# Interface mutations in a nanobody designed against a Granulicella KH domain

A binder at this site had to accommodate a cluster of positive charges, exposed hydrocarbon and the polar edge of a β-strand, all close together. The target was a KH domain-containing protein from a Granulicella species, and the binder was a nanobody (VHH). All structures and binding outcomes were predicted by computer, not measured.

Target sequence: MEHSKDIADAITTLIKLMVDHPEGVRVECVPITDGSSLRISVDAADIGKVIGKQGRTARSLRILVTAMGMASKQRISLDIQE

Starting nanobody: EVQLVESGGGLVQAGGSLRLSCAASGSISRIDVMGWYRQAPGKQRVVVASIYSDGDPFYSNSVKGRFTISRDNAKNTVYLQMNSLKPEDTAVYYCWLQTVYGREYWGQGTQVTVSS

The two are predicted to dock like this:
């Protein structure tokens, strides 16, 4: 079972609920050493919603994916594309 | 281009102290967290300490109480004060940072050797 795909799908759904342009949300799962990187693209107008004030929304998202990765013994990072 | 430059490593006797510094330069998006990892011979790179931009620190259990991390946000610089050093602390120490976008940058590493 591809746990990183399930995590990517969950993150995609969550981000779509956070933004004004859900149709612009893309999450690409890319292999890295010891795990996966989730590369997130959103509409340019929505970048601020995903980052959050002082970066706190992005930090919270990273904490969540790290916890999900620990359950599957993977390192999962989150990379928001500009 | 982003560049991390570590300094302060070296050889020290057990019980001694060293202070590591790392300055980040170049075109850097807003930095969320800076820190230090280490890699002993034959082992995986593991976190030593990190610190968020608001000053909230993290220490691994093996260094808590002996090491102190701090940062100077104006200079994009992170410091690691290492006290009560043990031979087990011998490793290459890597400076690391992560931006709010999630991009990670690594220094080239500085050798710390603690002799008994």
């Amino acid at each position: 079972m591809e746990h990183s795909k399930d995590i990517a799908d969950a993150i995609t759904t969550l981000i779509k609920l956070m933004v004004d342009h859900p149709e612009g949300v893309r999450v690409e799962c890319v292999p890295i050493t010891d795990g996966s990187s989730l590369r997130i693209s959103v509409d340019a107008a929505d970048i601020g919603k995903v980052i959050g004030k002082q970066g706190r929304t992005a930090r919270s998202l990273r904490i969540l994916v790290t916890a999900m990765g620990m359950a599957s013994k993977q390192r999962i990072s989150l990379d928001i594309q500009e | 281009e982003v560049q991390l430059v570590e300094s302060g490593g070296g050889l020290v006797q057990a019980g001694g102290s060293l202070r590591l510094s790392c300055a980040a330069s170049g075109s850097i998006s807003r930095i969320d967290v800076m820190g230090w990892y280490r890699q002993a011979p034959g082992k995986q790179r593991v976190v030593v300490a990190s610190i968020y931009s608001d000053g909230d620190p993290f220490y691994s259990n093996s260094v808590k109480g002996r090491f102190t991390i701090s940062r100077d946000n104006a200079k994009n610089t992170v410091y690691l004060q290492m006290n009560s050093l043990k031979p087990e602390d011998t490793a290459v120490y890597y400076c690391w940072l992560q931006t709010v976008y999630g991009r990670e940058y690594w220094g080239q590493g500085t050798q710390v050797t603690v002799s008994s």

Numbering runs sequentially along each chain and follows no antibody scheme. Initially, binder D32 (CDR1) and Y52 (CDR2) met target R59, while binder D54 (CDR2) paired with target R56. In CDR3, V100 and Y101 covered the surface around target I51, and R103 and E104 formed salt bridges with target D79 and R75, respectively. Each mutant was made from and compared with the reference, the best design up to that point.

## 1. R103F

R103F was predicted to hurt binding. The CDR3 arginine had paired with D79 on a target strand, and the mutant could not be placed reliably. Phenylalanine offers a carboxylate neither charge nor hydrogen bonds, which may explain the loss.

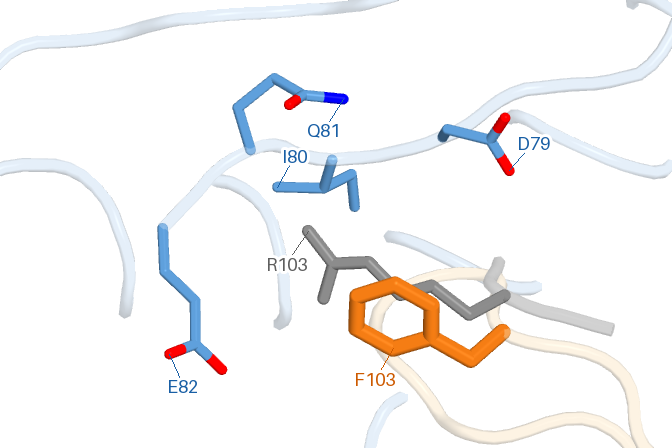
R103F near target D79 and I80, with the old side chain gray, the new one orange and target residues blue. In every panel, a dashed line is a polar contact in that particular model; the text goes by what most predictions agree on, which may be fewer bonds.

## 2. R103F and E104L

The computed outcome of R103F with E104L was poorer engagement of the target. Hydrophobic groups replaced the CDR3 partners of target D79 and R75, and the binding mode became uncertain. Since R103F was already unfavorable alone, the leucine's contribution remained unknown.

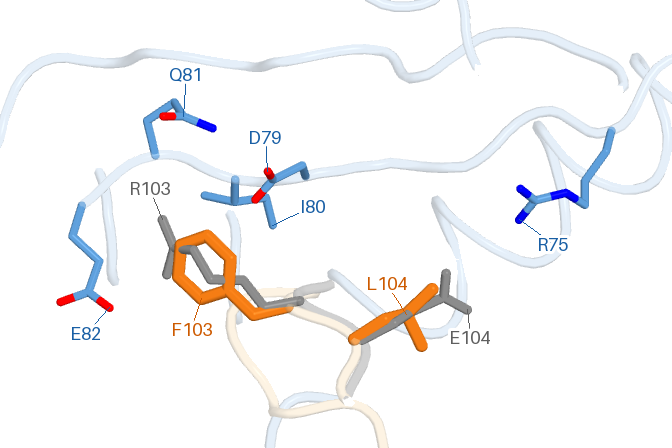
R103F and E104L laid onto the earlier design's pose, near target R75 and D79.

## 3. D32Q and D54S

For D32Q with D54S, the predicted verdict was a loss. The aspartates had bridged to target R59 and R56, respectively, and no dependable pose emerged without them. Neutral replacements presumably complemented these arginines less well, although the two effects were not separated.

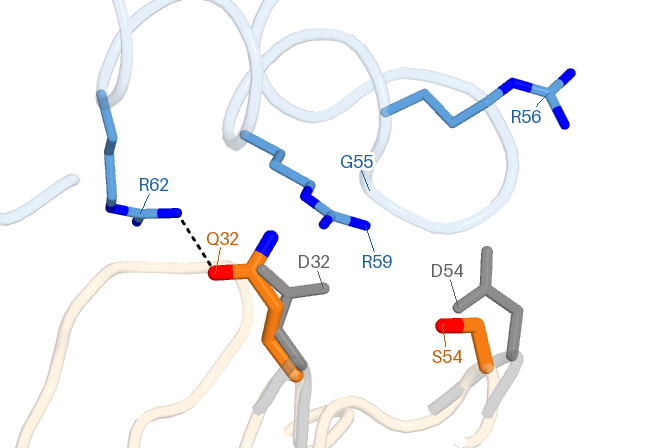
D32Q and D54S near target R56, R59 and R62.

## 4. V33E

According to the model, V33E probably enhanced recognition of the target. Neither side chain at this CDR1 position made a steady target contact, but binder Q98 now packed against target R62. The benefit therefore appeared indirect, perhaps reflecting a loop adjustment or added negative charge toward a basic surface. This mutant became the reference.

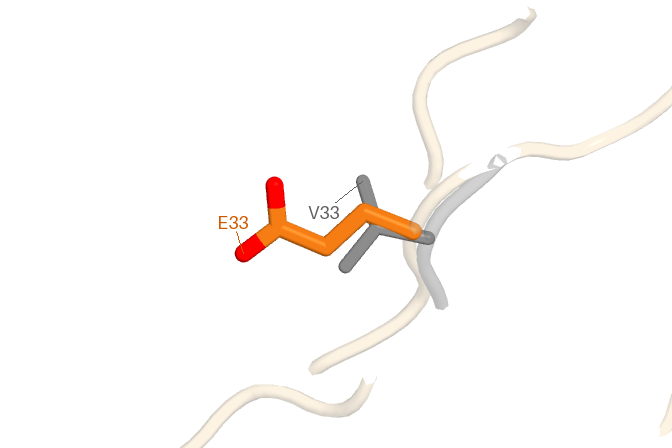
V33E, with no target residue close enough to be drawn.

## 5. S29A and G102E

Predicted binding strength for S29A with G102E was far below that of the reference. S29 (CDR1) had only grazed target E82, and G102 (CDR3) had lightly contacted target R62 and L78. The mutant had no well-defined pose. Glutamate may have crowded a space suited to glycine, but a role for S29A could not be excluded.

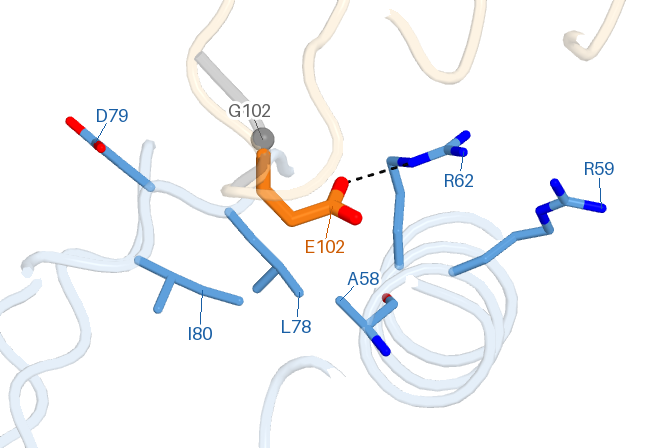
G102E near target R62, L78 and D79.

## 6. D32E and Y101E

With D32E and Y101E, much of the predicted affinity was lost. In the reference, D32 bridged target R59 and R62, while Y101 lay against target I51, I80 and E82 and shared a backbone hydrogen bond with I80. No reliable complex was obtained. D32E preserved charge, so the likelier cause was placing an acid at 101, beside hydrocarbon and another acid.

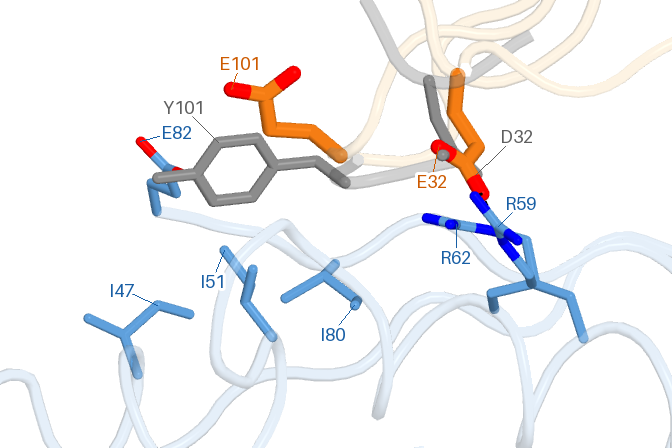
Y101E and D32E near target I51, R59, R62, I80 and E82.

## 7. Y101G

Y101G was predicted to hurt binding severely. Glycine removed the side chain that had covered target I51 and I80, and the pose became indeterminate. Although glycine can still form backbone hydrogen bonds, this position apparently also needed nonpolar bulk or a less flexible backbone.

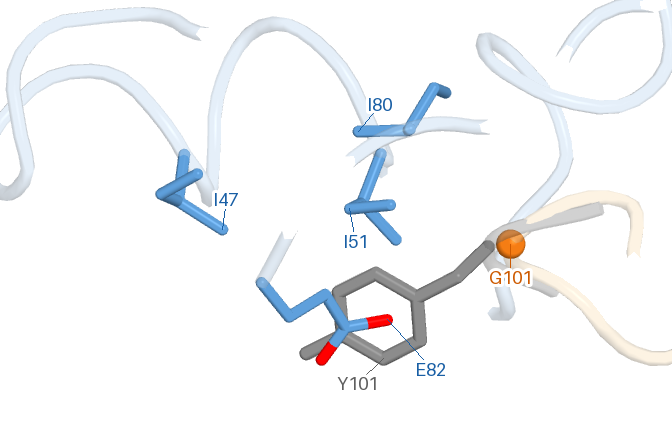
Y101G near target I47, I51, I80 and E82.

## 8. D54Q and G102N

The modelled outcome of D54Q with G102N was a large loss of engagement. D54, which paired with target R59 in this reference, lost its charge, and position 102 acquired a side chain beside target R62 and L78. Either change could have accounted for the absence of a trustworthy pose.

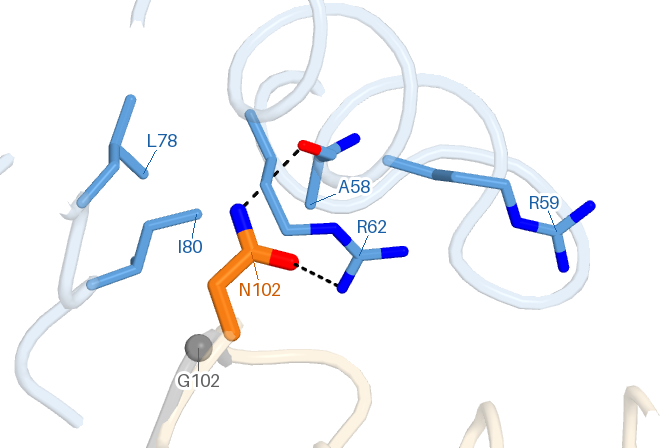
G102N near target R59, R62 and L78.

## 9. D54E

For D54E, the predicted verdict was a gain. The salt bridge to target R59 persisted, while binder V100 no longer packed against target I51. These contacts did not explain the improvement, though the longer acid may have reached the arginine more comfortably. The new reference carried V33E and D54E.

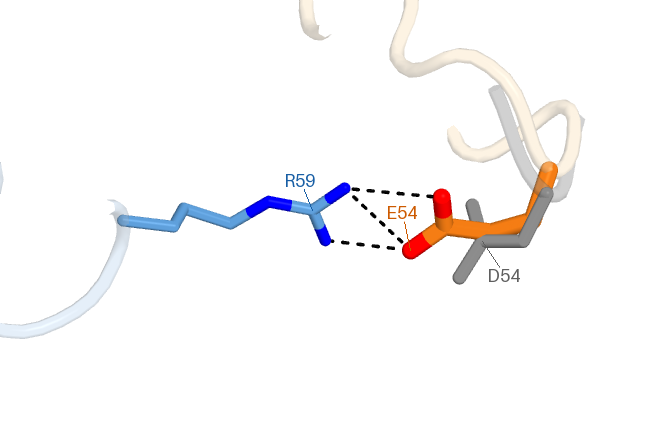
D54E beside target R59.

## 10. E54I and R103T

In the model, E54I with R103T probably impaired recognition greatly. The mutations removed the charges that had paired with target R59 and D79, leaving no convincing docked arrangement. Short, branched side chains were plausibly poor substitutes for long, charged ones, but neither mutation was tested alone.

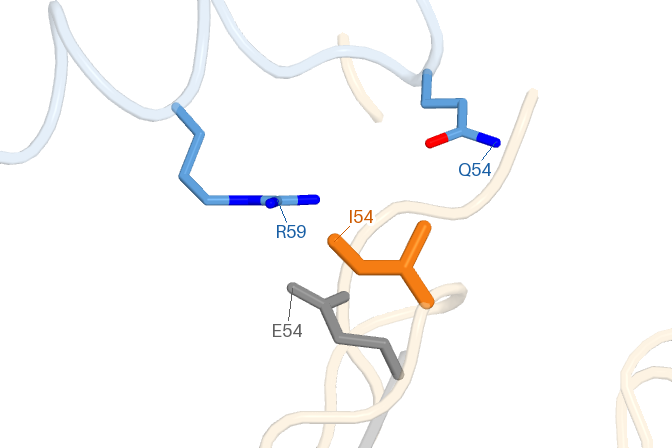
E54I near target Q54 and R59.

## 11. Y101L

Predicted binding strength for Y101L was about level with the reference. Leucine retained the packing against target I51, I80 and E82 and the backbone hydrogen bond to I80, although binder V100 lost contact with target G55. The aromatic ring and hydroxyl thus seemed dispensable when a hydrophobic side chain remained. The reference kept Y101.

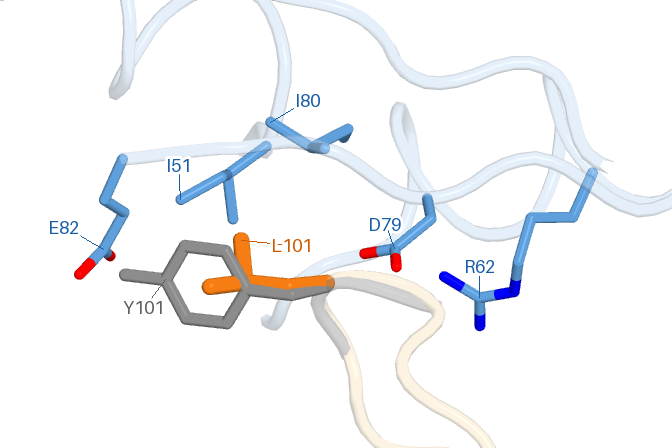
Y101L near target I51, I80 and E82.

## 12. E104Q

With E104Q, predicted affinity was neither appreciably gained nor lost. The salt bridge to target R75 disappeared, and glutamine merely brushed target S77. A polar side chain of similar length evidently sufficed in this background. The reference kept E104.

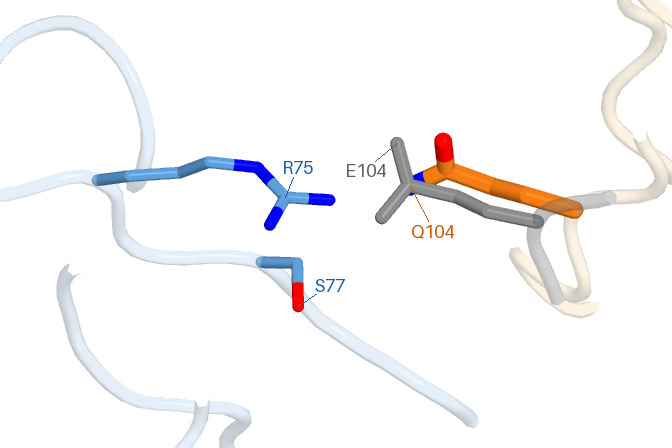
E104Q near target R75 and S77.

## 13. T99V and Y101V

T99V with Y101V was predicted to help binding greatly. In CDR3, T99 had scarcely contacted target R62, whereas V99 hydrogen-bonded to it through the backbone. V101 still packed against target I51 and E82, but no longer against I80. The backbone pairing with target I80 passed from binder position 101 to G102, which also bonded to target R62. Binder R30 gained a hydrogen bond to the backbone of target Q54.

These gains came despite the loss of binder D32's salt bridge to target R62, R103's bridge to target D79 and V100's packing on target G55. Valine favors extended backbones, so the pair may have reseated CDR3 against the target strand, though neither mutation could be credited alone. Both joined V33E and D54E in the reference.

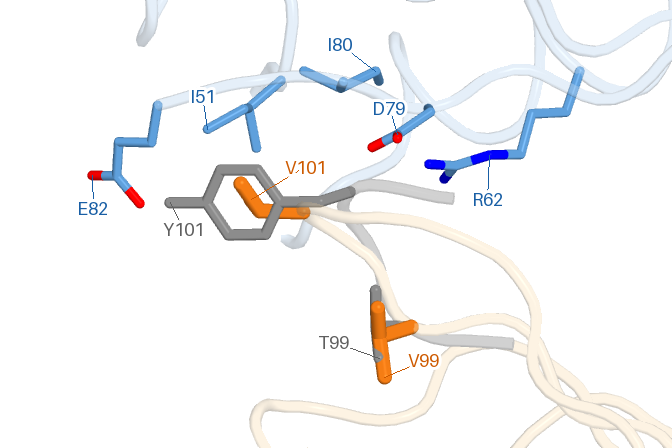
Y101V and T99V near target I51, R62, I80 and E82.

## 14. Y52Q

The computed outcome of Y52Q was weaker engagement. Glutamine kept the packing against target R59 and added a hydrogen bond to it, but binder R30 lost its bond to target Q54. The tyrosine ring may have offered the arginine a broad face that a flexible amide could not replace.

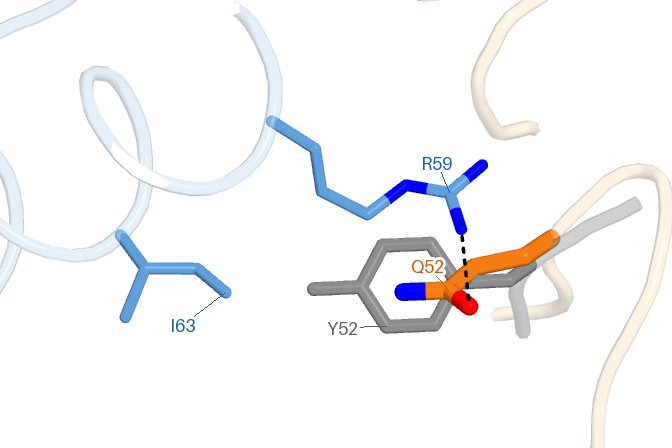
Y52Q near target R59 and I63.

## 15. Q98Y

For Q98Y, the predicted verdict was a loss. Tyrosine still packed against target R62 and added a hydrogen bond to the backbone of target L78. However, binder R30 lost its bond and packing with target Q54, and R103 lost its backbone hydrogen bond to target D79. The larger side chain may have displaced the loops, costing more than it added.

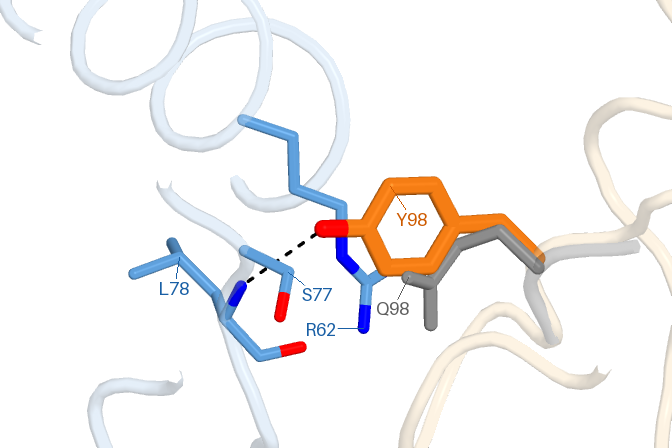
Q98Y near target R62, S77 and L78.

## 16. E104V

According to the model, E104V probably impaired recognition severely. Glutamate had paired with target R75 and packed against target S77, whereas valine only skimmed S77. Binder framework residue R45 also came close to target R75, a potentially repulsive pairing. Because glutamine had been tolerated in an earlier reference, lost length and polarity may have mattered more than charge alone.

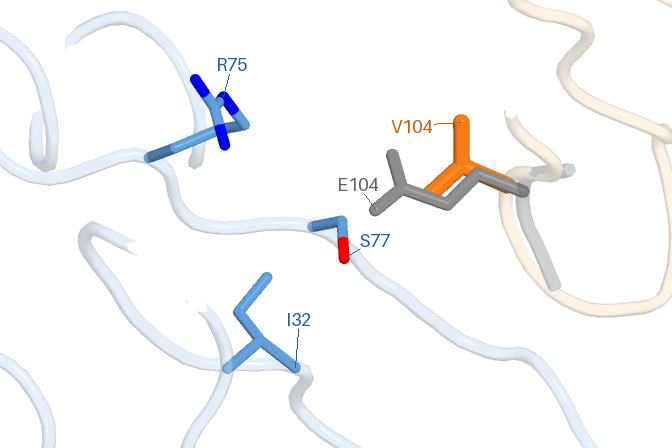
E104V near target I32, R75 and S77.

## Resulting design and preferences of the site

The best design overall was mutant 13, carrying V33E, D54E, T99V and Y101V. Its interface was modelled with confidence, and it was predicted to bind far better than the starting nanobody.

Final nanobody: EVQLVESGGGLVQAGGSLRLSCAASGSISRIDEMGWYRQAPGKQRVVVASIYSEGDPFYSNSVKGRFTISRDNAKNTVYLQMNSLKPEDTAVYYCWLQVVVGREYWGQGTQVTVSS

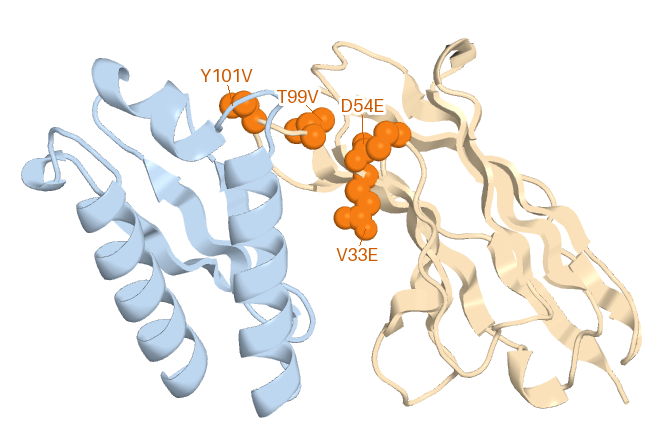
The final complex, with the target pale blue, the binder pale orange and side chains differing from the start as orange spheres.

The predictions favored a CDR3 whose backbone hydrogen-bonded to target R62, D79 and I80, with a hydrophobic side chain at binder position 101 against target I51. The best combination was V99 and V101, followed by G102. Target R59 was best served by the acids D32 and E54 and the ring of Y52. Binder E33 helped without a steady contact, and R30 engaged target Q54. Along the strands, the predictions favored R103 beside target D79, even without a salt bridge, and a long polar residue at 104 near target R75.

They disfavored glycine at 101, phenylalanine at 103 and valine at 104. On evidence from double mutants only, they also disfavored an acid at 101, side chains at 102 and neutral residues at 32 or 54. Glutamine at 52 and tyrosine at 98 each added a hydrogen bond yet lowered predicted binding, so a new contact was best judged alongside those lost elsewhere.